# Side-chain replacements in a minibinder against a Myxococcota lipoprotein

The target is a lipoprotein from Myxococcota, or possibly one domain of it.

Target sequence: MKLGLFVLLVACGGKQTTSPTSGSDDPPGPVKDTRTELEKRRDVACEAVGKKLTACALDDAKKDLAAGKVTQKEFDLNTTSDVLAKHTAEWMKVCGDYGSSRRVRVLEVCVKEETECGPLGDCLTHLNDKPGN

Starting minibinder: QKELLEVLSKRSRFIRFVYFLRIQNLIEKLKKAQSIKEIESTVRKLIKFLKENLGFSKKKLKKAYKELFDAAINGKNPEKALVKILKEALKEAQ

Predicted starting complex, target first:
């Protein structure tokens, strides 16, 4: 397996093992979920939006290849599973920092209401209205 | 902000969107940093982003680190420093 930091970040999303259990070799017990309800909603919406954004990026790459704007070699290099996973991971790093109900609602509305990439992208620009939490 | 989007214009709009948001998130963290440790941590995250997603060479990463860290510690605008770094990298890639 290629050493992909993206893959580790995505696969290890639950790395907060906060249980005060002893440091034995045994698997730790279930990790208590300390997230608020808003944070749970955010993370669900983030994952859903992230899947769509990465699929849309792949679709753009396919269109560029078909239009002759990139070579097959360039397309292959830019659409590997590692590259696509990096894109999703960068999204999750941003999206996981959102802390306002307004931004979580933007995520939820956009992913529910917009079925096409263009309108989805346009909808998500509302995340920029106030770049803090 | 528009300048950052122009540098990234060769990528899919969806990749550019995510990268723009990531850069803005890190720049805002850098502007809000209240300690040398916070500045260093945030600059290292920016450097990792440049390496992994924009393919910066080791030499460019070392220069970028210095410029971003110096901007943050001296109360300069780190966004301007990053835009300059990105514009230089785009020019060299042409």
């Amino acid at each position: 397996m290629k050493l992909g930091l993206f893959v580790l970040l995505v696969a290890c999303g639950g790395k907060q093992t906060t249980s005060p259990t002893s440091g034995s070799d045994d698997p730790p017990g279930p990790v208590k979920d300390t997230r608020t309800e808003l944070e749970k909603r955010r993370d669900v919406a983030c994952e859903a939006v992230g899947k769509k954004l990465t699929a849309c990026a792949l679709d753009d790459a396919k269109k560029d290849l078909a239009a002759g704007k990139v070579t097959q070699k360039e397309f292959d290099l830019n659409t590997t599973s590692d590259v696509l996973a990096k894109h999703t991971a960068e999204w999750m790093k941003v999206c996981g920092d959102y802390g306002s109900s307004r931004r979580v609602r933007v995520l939820e509305v956009c992913v529910k209401e917009e079925t096409e990439c263009g309108p989805l992208g346009d909808c998500l620009t509302h995340l920029n209205d106030k770049p803090g939490n | 902000q528009k300048e950052l989007l122009e540098v990234l214009s060769k990528r899919s709009r969806f990749i550019r969107f995510v990268y723009f948001l990531r850069i803005q998130n890190l720049i805002e963290k850098l502007k809000k940093a209240q300690s040398i440790k916070e500045i260093e941590s945030t600059v290292r995250k920016l450097i990792k982003f440049l390496k992994e997603n924009l393919g910066f060479s080791k030499k460019k990463l070392k220069k970028a680190y210095k410029e971003l860290f110096d901007a943050a510690i001296n109360g300069k605008n780190p966004e301007k420093a990053l835009v300059k770094i990105l514009k230089e990298a785009l020019k060299e890639a042409q």

All the structures and binding effects described here come from computation, and none has been measured.

## Step 1: F17S

Introducing F17S is predicted to lower binding to the target sharply. Phe17, on the binder's second helix, rests against target Leu124, and with serine there the binder has no reliable placement. A small polar side chain probably cannot cover that hydrophobic surface. The starting sequence remains the working design.

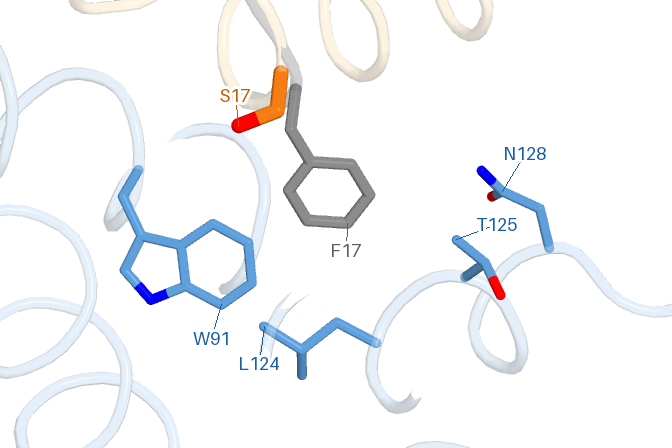
F17S beside target Trp91, Leu124, Thr125 and Asn128, with the old side chain in gray, the new one in orange and target residues in blue. Each close-up shows one of several predicted models, with close polar atoms joined by dashes; the text follows the consensus of the predictions, so the two can differ.

## Step 2: I15A

For the I15A variant, the modelled interface binds far worse. Binder Ile15, early in helix 2, lies against target Ala57 and His87. Trimming it to a methyl group leaves no convincing complex, which suggests that its bulk helps seat the helix. Ile15 stays.

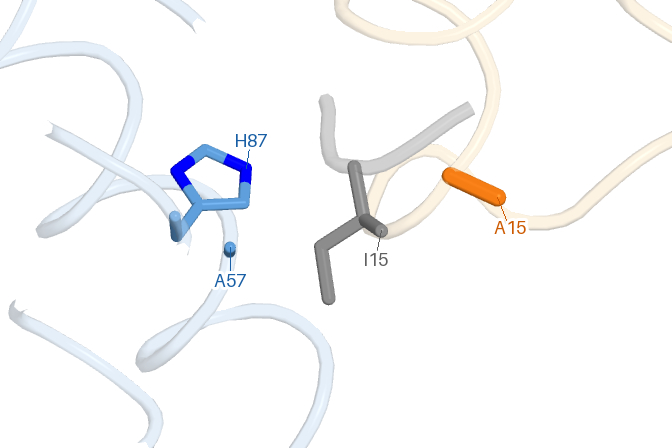
I15A with target Ala57 and His87.

## Step 3: K10V

Once K10V is in the sequence, predicted affinity is higher. Neither lysine nor valine at this binder loop position touches the target consistently, but the binder shifts on the surface. Its Arg11 now meets target Val70, its Arg13 forms a salt bridge with target Asp60, and its Asn25 reaches target Val94. In exchange, binder Ser12 gives up its packing against target Ala57 and Asp60 and its hydrogen bond to the latter.

The benefit therefore looks indirect, perhaps because a branched valine restricts the shapes the loop can take. K10V enters the working design.

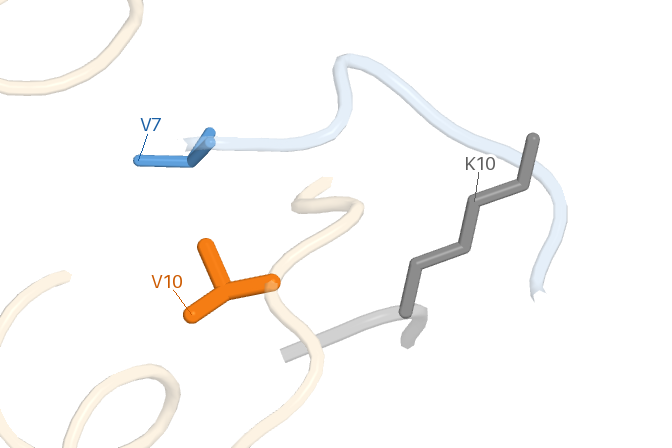
K10V with target Val7, the old binder laid onto the new pose.

## Step 4: F17L

Introducing F17L is expected to lower binding. Binder Phe17 now covers target Leu124 and Thr125, whereas leucine sits against Gly121 and Leu124. Some contacts appear elsewhere, including a hydrogen bond from binder Gln24 to target Asn128, but binder Leu21 and Asn25 both leave target Val94, and Asn25 loses its hydrogen bond to target Asp97. Leucine is less damaging than serine was, so hydrophobicity seems to supply only part of what the ring offers. Phe17 is kept.

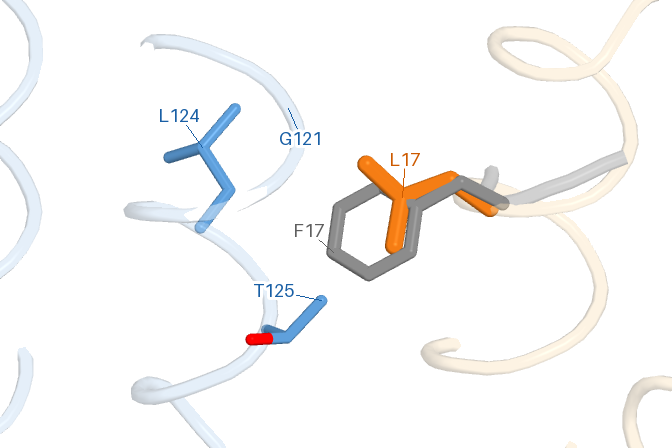
F17L with target Gly121, Leu124 and Thr125.

## Step 5: Q94S

For the Q94S variant, the computed interface binds about as before. This is the binder's last residue, and neither side chain has a lasting partner on the target. Target Val94 trades binder Asn25 for binder Arg22, with no evident consequence. The replacement is not carried forward.

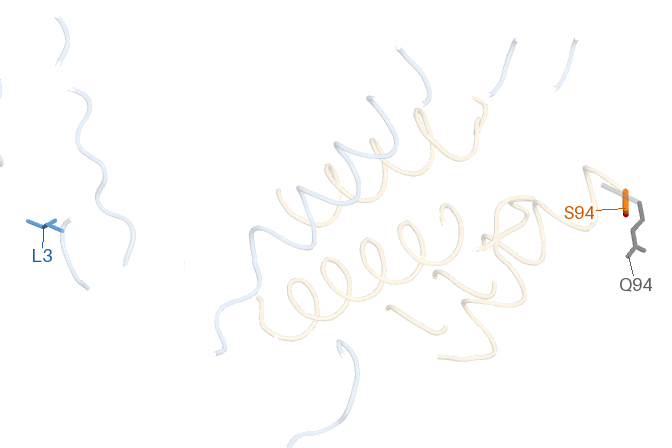
Q94S with target Leu3.

## Step 6: V18S

Once V18S is in place, expected affinity is much lower. Binder Val18, on helix 2, nestles against target Glu90 and Trp91, while the serine variant finds no dependable binding position. A hydroxyl is presumably a poor substitute for valine's methyl groups beside the tryptophan. Val18 remains.

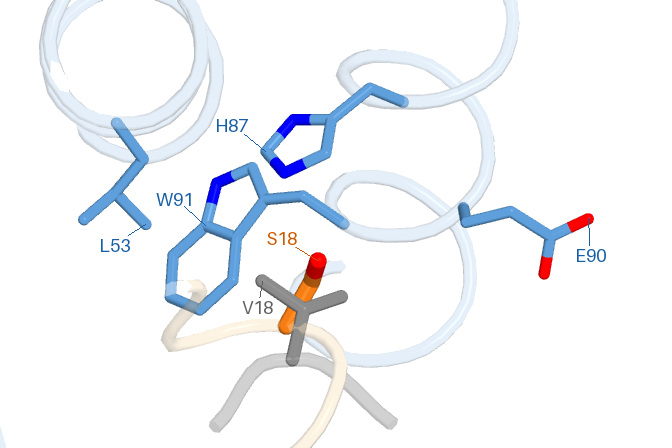
V18S among target Leu53, His87, Glu90 and Trp91.

## Step 7: R11Y

Introducing R11Y greatly lowers predicted binding. Arg11, in the binder loop before helix 2, leans on target Val70, and with tyrosine the whole placement becomes uncertain. A rigid ring may not fit where a flexible arginine does, although this modest contact hardly explains so large a loss. Arg11 is retained.

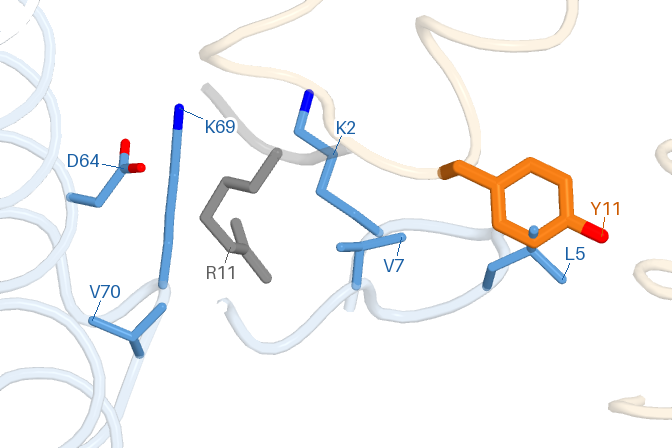
R11Y laid onto the earlier design's pose, with target residues including Asp64, Lys69 and Val70.

## Step 8: R22F

For the R22F variant, the interface is predicted to bind worse. Binder Arg22, on helix 2, makes a salt bridge with target Glu90 while lying along the similarly charged target Lys93. Phenylalanine escapes that repulsion and touches target Val94, but forfeits the bridge, and binder Asn53 also stops packing against Glu90. The charge pair appears to be worth more than the new hydrophobic contact, and Arg22 stays.

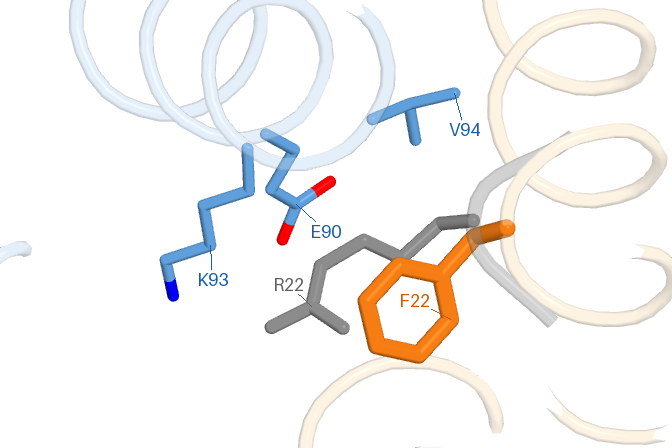
R22F with target Glu90, Lys93 and Val94.

## Step 9: S12N

Once S12N is in the sequence, computed affinity is higher. In the working design, Ser12 of the binder loop only grazes target Ala57. Asparagine settles against that residue and hydrogen-bonds to its backbone, so the longer amide plausibly spans a gap that serine cannot. Elsewhere, binder Arg22 gains target Val94 and binder Ile15 lets go of Ala57. The working design becomes K10V/S12N.

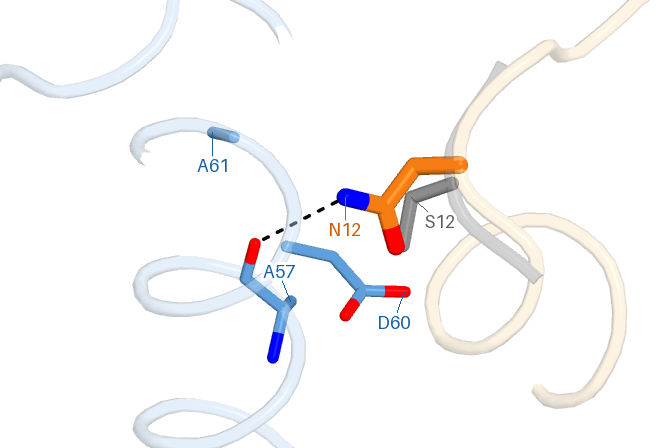
S12N with target Ala57, Asp60 and Ala61.

## Step 10: F20Y

Introducing F20Y leaves modelled binding essentially intact. Binder Phe20, on helix 2, just brushes target Asn128, and tyrosine adds a hydrogen bond to it. Such a bond may gain little if it merely replaces bonds to water. The working design keeps Phe20.

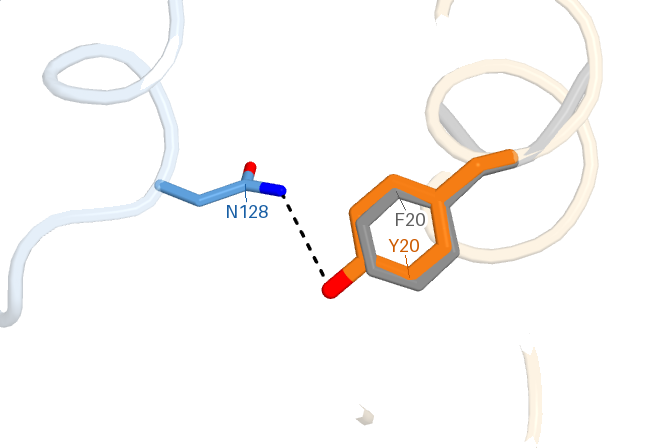
F20Y with target Asn128.

## Step 11: L61A

For the L61A variant, predicted binding is much the same. The position is on binder helix 4, and neither leucine nor alanine engages the target, so there is little for the interface to lose. The replacement is not adopted.

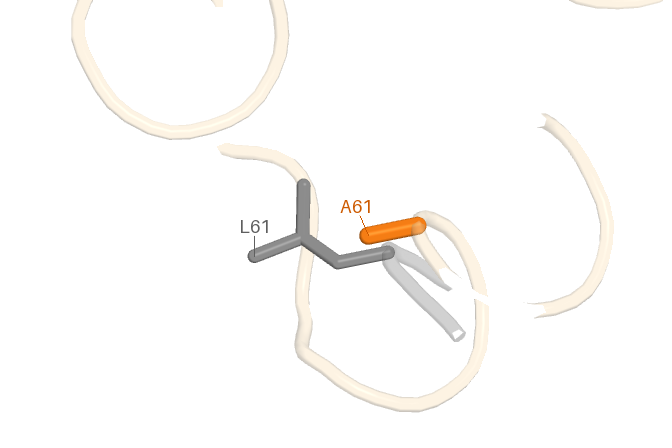
L61A, with no target residue near enough to be drawn.

## Step 12: L21I

Once L21I is present, modelled affinity is lower. Binder Leu21, on helix 2, spans target Trp91 and Val94. Isoleucine holds only Val94, and the hydrogen bond from binder Asn25 to target Asp97 disappears. Since these side chains are isomers, shape is the likely cause, with branching nearer the backbone costing the reach to the tryptophan. Leu21 stays.

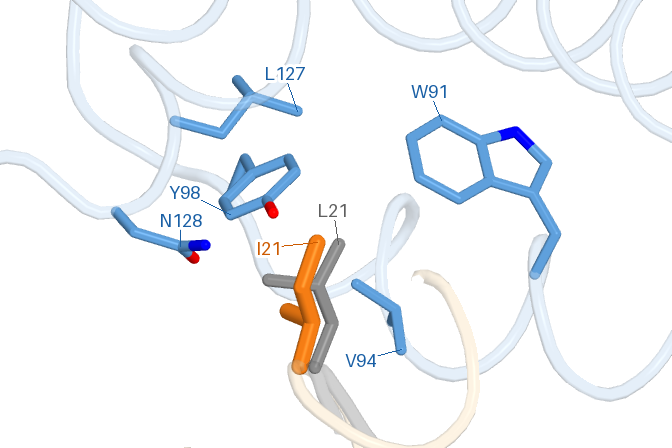
L21I among target Trp91, Val94, Tyr98, Leu127 and Asn128.

## Step 13: V18E

Introducing V18E is predicted to weaken binding severely. Binder Val18 now sits against target His87, Glu90 and Trp91, and glutamate yields no well-defined complex. It would probably bury a negative charge next to Glu90. Taken with the serine result, this points to a site that needs a nonpolar group, and valine is kept.

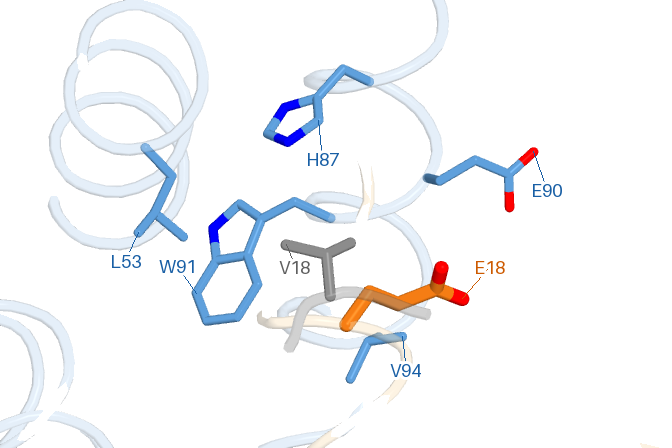
V18E among target Leu53, His87, Glu90, Trp91 and Val94.

## Step 14: F49L

For the F49L variant, the computed interface binds worse. Phe49 reaches from binder helix 3 to target Glu90, whereas leucine has no stable contact. Binder Val18 also loses target His87, and binder Arg22 moves its packing from target Lys93 to Glu90. The ring may brace the neighboring helix as well as touch the target. Phe49 remains.

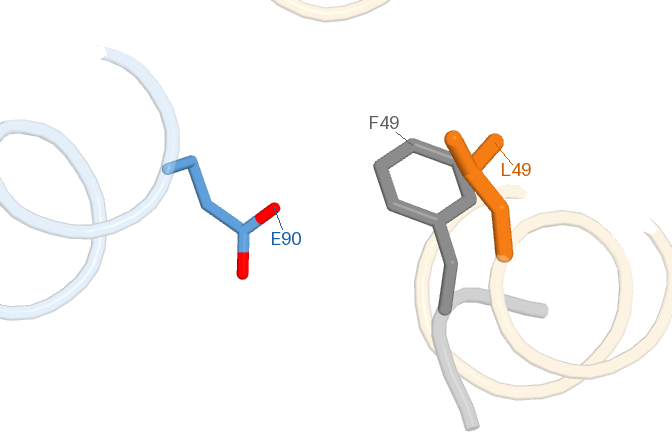
F49L with target Glu90.

## Step 15: L21F

Once L21F is in the sequence, predicted affinity is far lower. The ring keeps Leu21's contact with target Trp91 but exchanges Val94 for Leu124 and Leu127. Meanwhile binder Phe17 loses target Thr125, binder Phe49 loses target Glu90, and binder Asn25 no longer hydrogen-bonds to target Asp97. The extra bulk seems to unseat its neighbors, which, like the isoleucine result, argues for a close fit to leucine. Leu21 is retained.

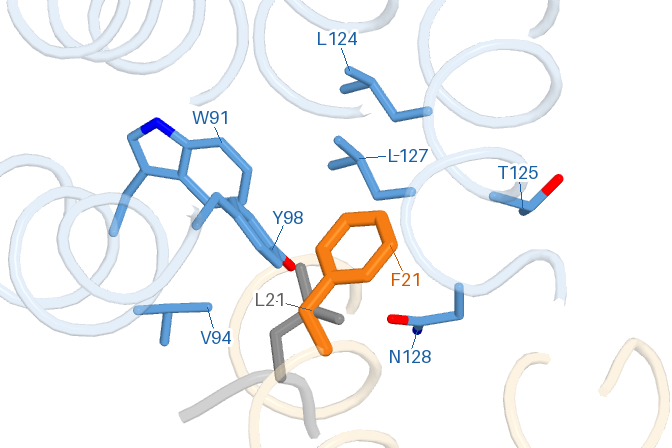
L21F with target residues including Trp91, Val94, Leu124 and Leu127.

## Step 16: F20L

Introducing F20L is expected to leave binding about where it is. Leucine drops the glancing contact between binder Phe20 and target Asn128. With tyrosine also neutral, this position appears to contribute little, and the working design is unchanged.

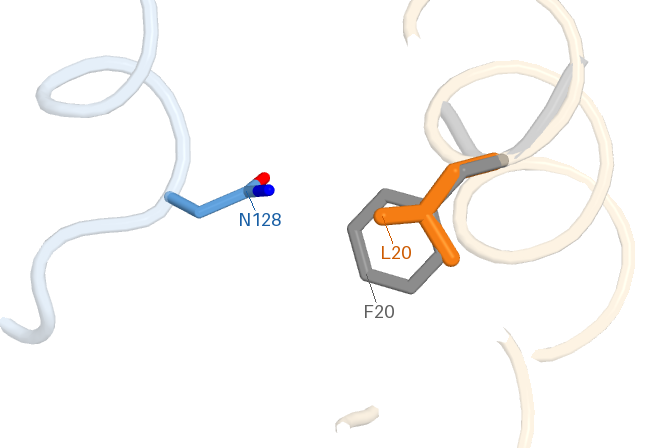
F20L with target Asn128.

## Step 17: I15L

For the I15L variant, the modelled interface binds worse. Both side chains lie against target His87 and nothing changes elsewhere, so the contacts do not explain the loss. Given the alanine result, both the size and the branching of isoleucine may matter. Binder Ile15 stays.

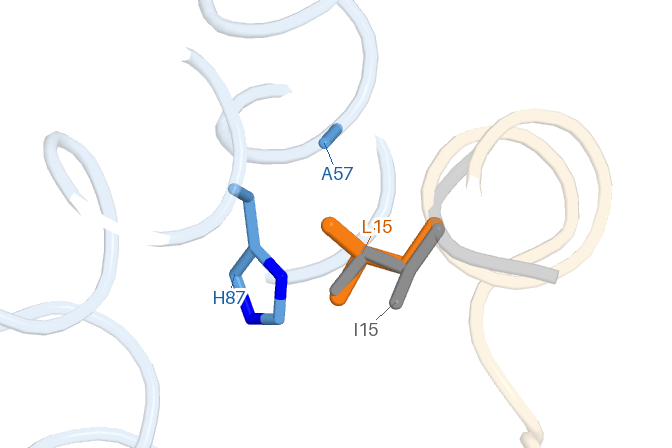
I15L with target Ala57 and His87.

## Step 18: R13K

Once R13K is in place, computed affinity is roughly unchanged. Binder Arg13, at the start of helix 2, has a salt bridge to target Asp60, which gives way to a backbone hydrogen bond in the lysine variant. New packing of binder Arg11 against target Asp64, and of binder Asn12 against Asp60, may compensate. The replacement is not carried forward.

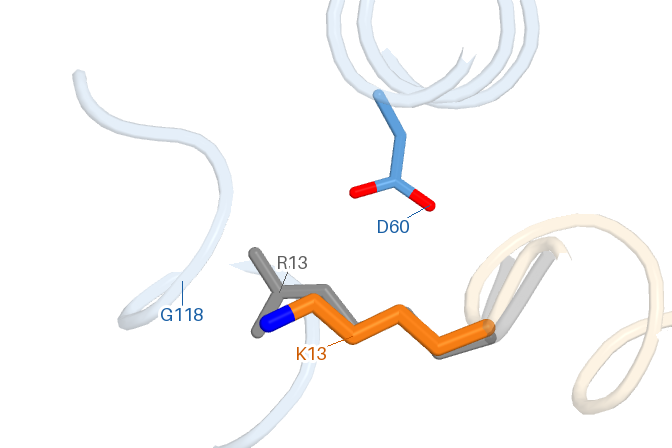
R13K with target Asp60 and Gly118.

## The final design

The best design is K10V/S12N, which is predicted to bind far better than the start and has a confidently modelled interface.

Final sequence: QKELLEVLSVRNRFIRFVYFLRIQNLIEKLKKAQSIKEIESTVRKLIKFLKENLGFSKKKLKKAYKELFDAAINGKNPEKALVKILKEALKEAQ

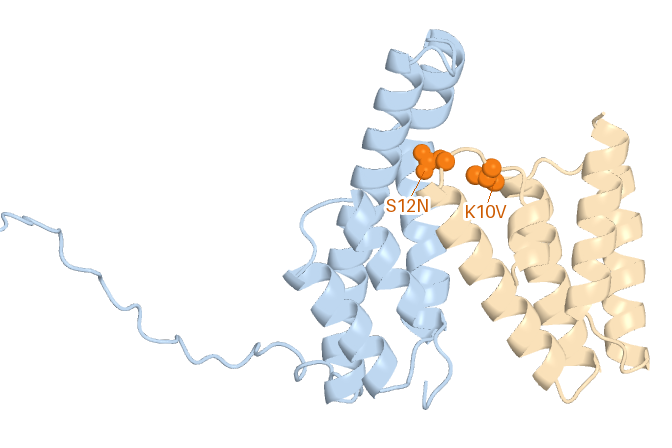
The final complex, with the target in pale blue, the binder in pale orange and the K10V/S12N side chains as orange spheres.

## What this target wants from a binder

The predictions favor a closely fitted hydrophobic face on binder helix 2. That means isoleucine at 15 against target His87, phenylalanine at 17 over Leu124 and Thr125, valine at 18 against His87, Glu90 and Trp91, and leucine at 21 across Trp91 and Val94. Binder Phe14 extends this face to target Cys56, Ala57, Asp60 and Cys117, though no step tests it.

Around that core, the models prefer binder Arg22 for its salt bridge to target Glu90, with the ring of binder Phe49 alongside. Binder Asn25 and Lys29, also untested, make polar links to target Asp97. In the loop before helix 2, the favored set is Val10, apparently acting indirectly, Arg11 against target Val70, and Asn12 bonded to the backbone of target Ala57. Binder positions 13, 20, 61 and 94 tolerate the replacements tried, without gain.

The predictions argue against shrinking the core side chains or making them polar, and against aromatic rings at binder positions 11, 21 and 22. Even swapping leucine and isoleucine at 15 or 21 lowers expected affinity, so shape seems to matter here along with hydrophobicity.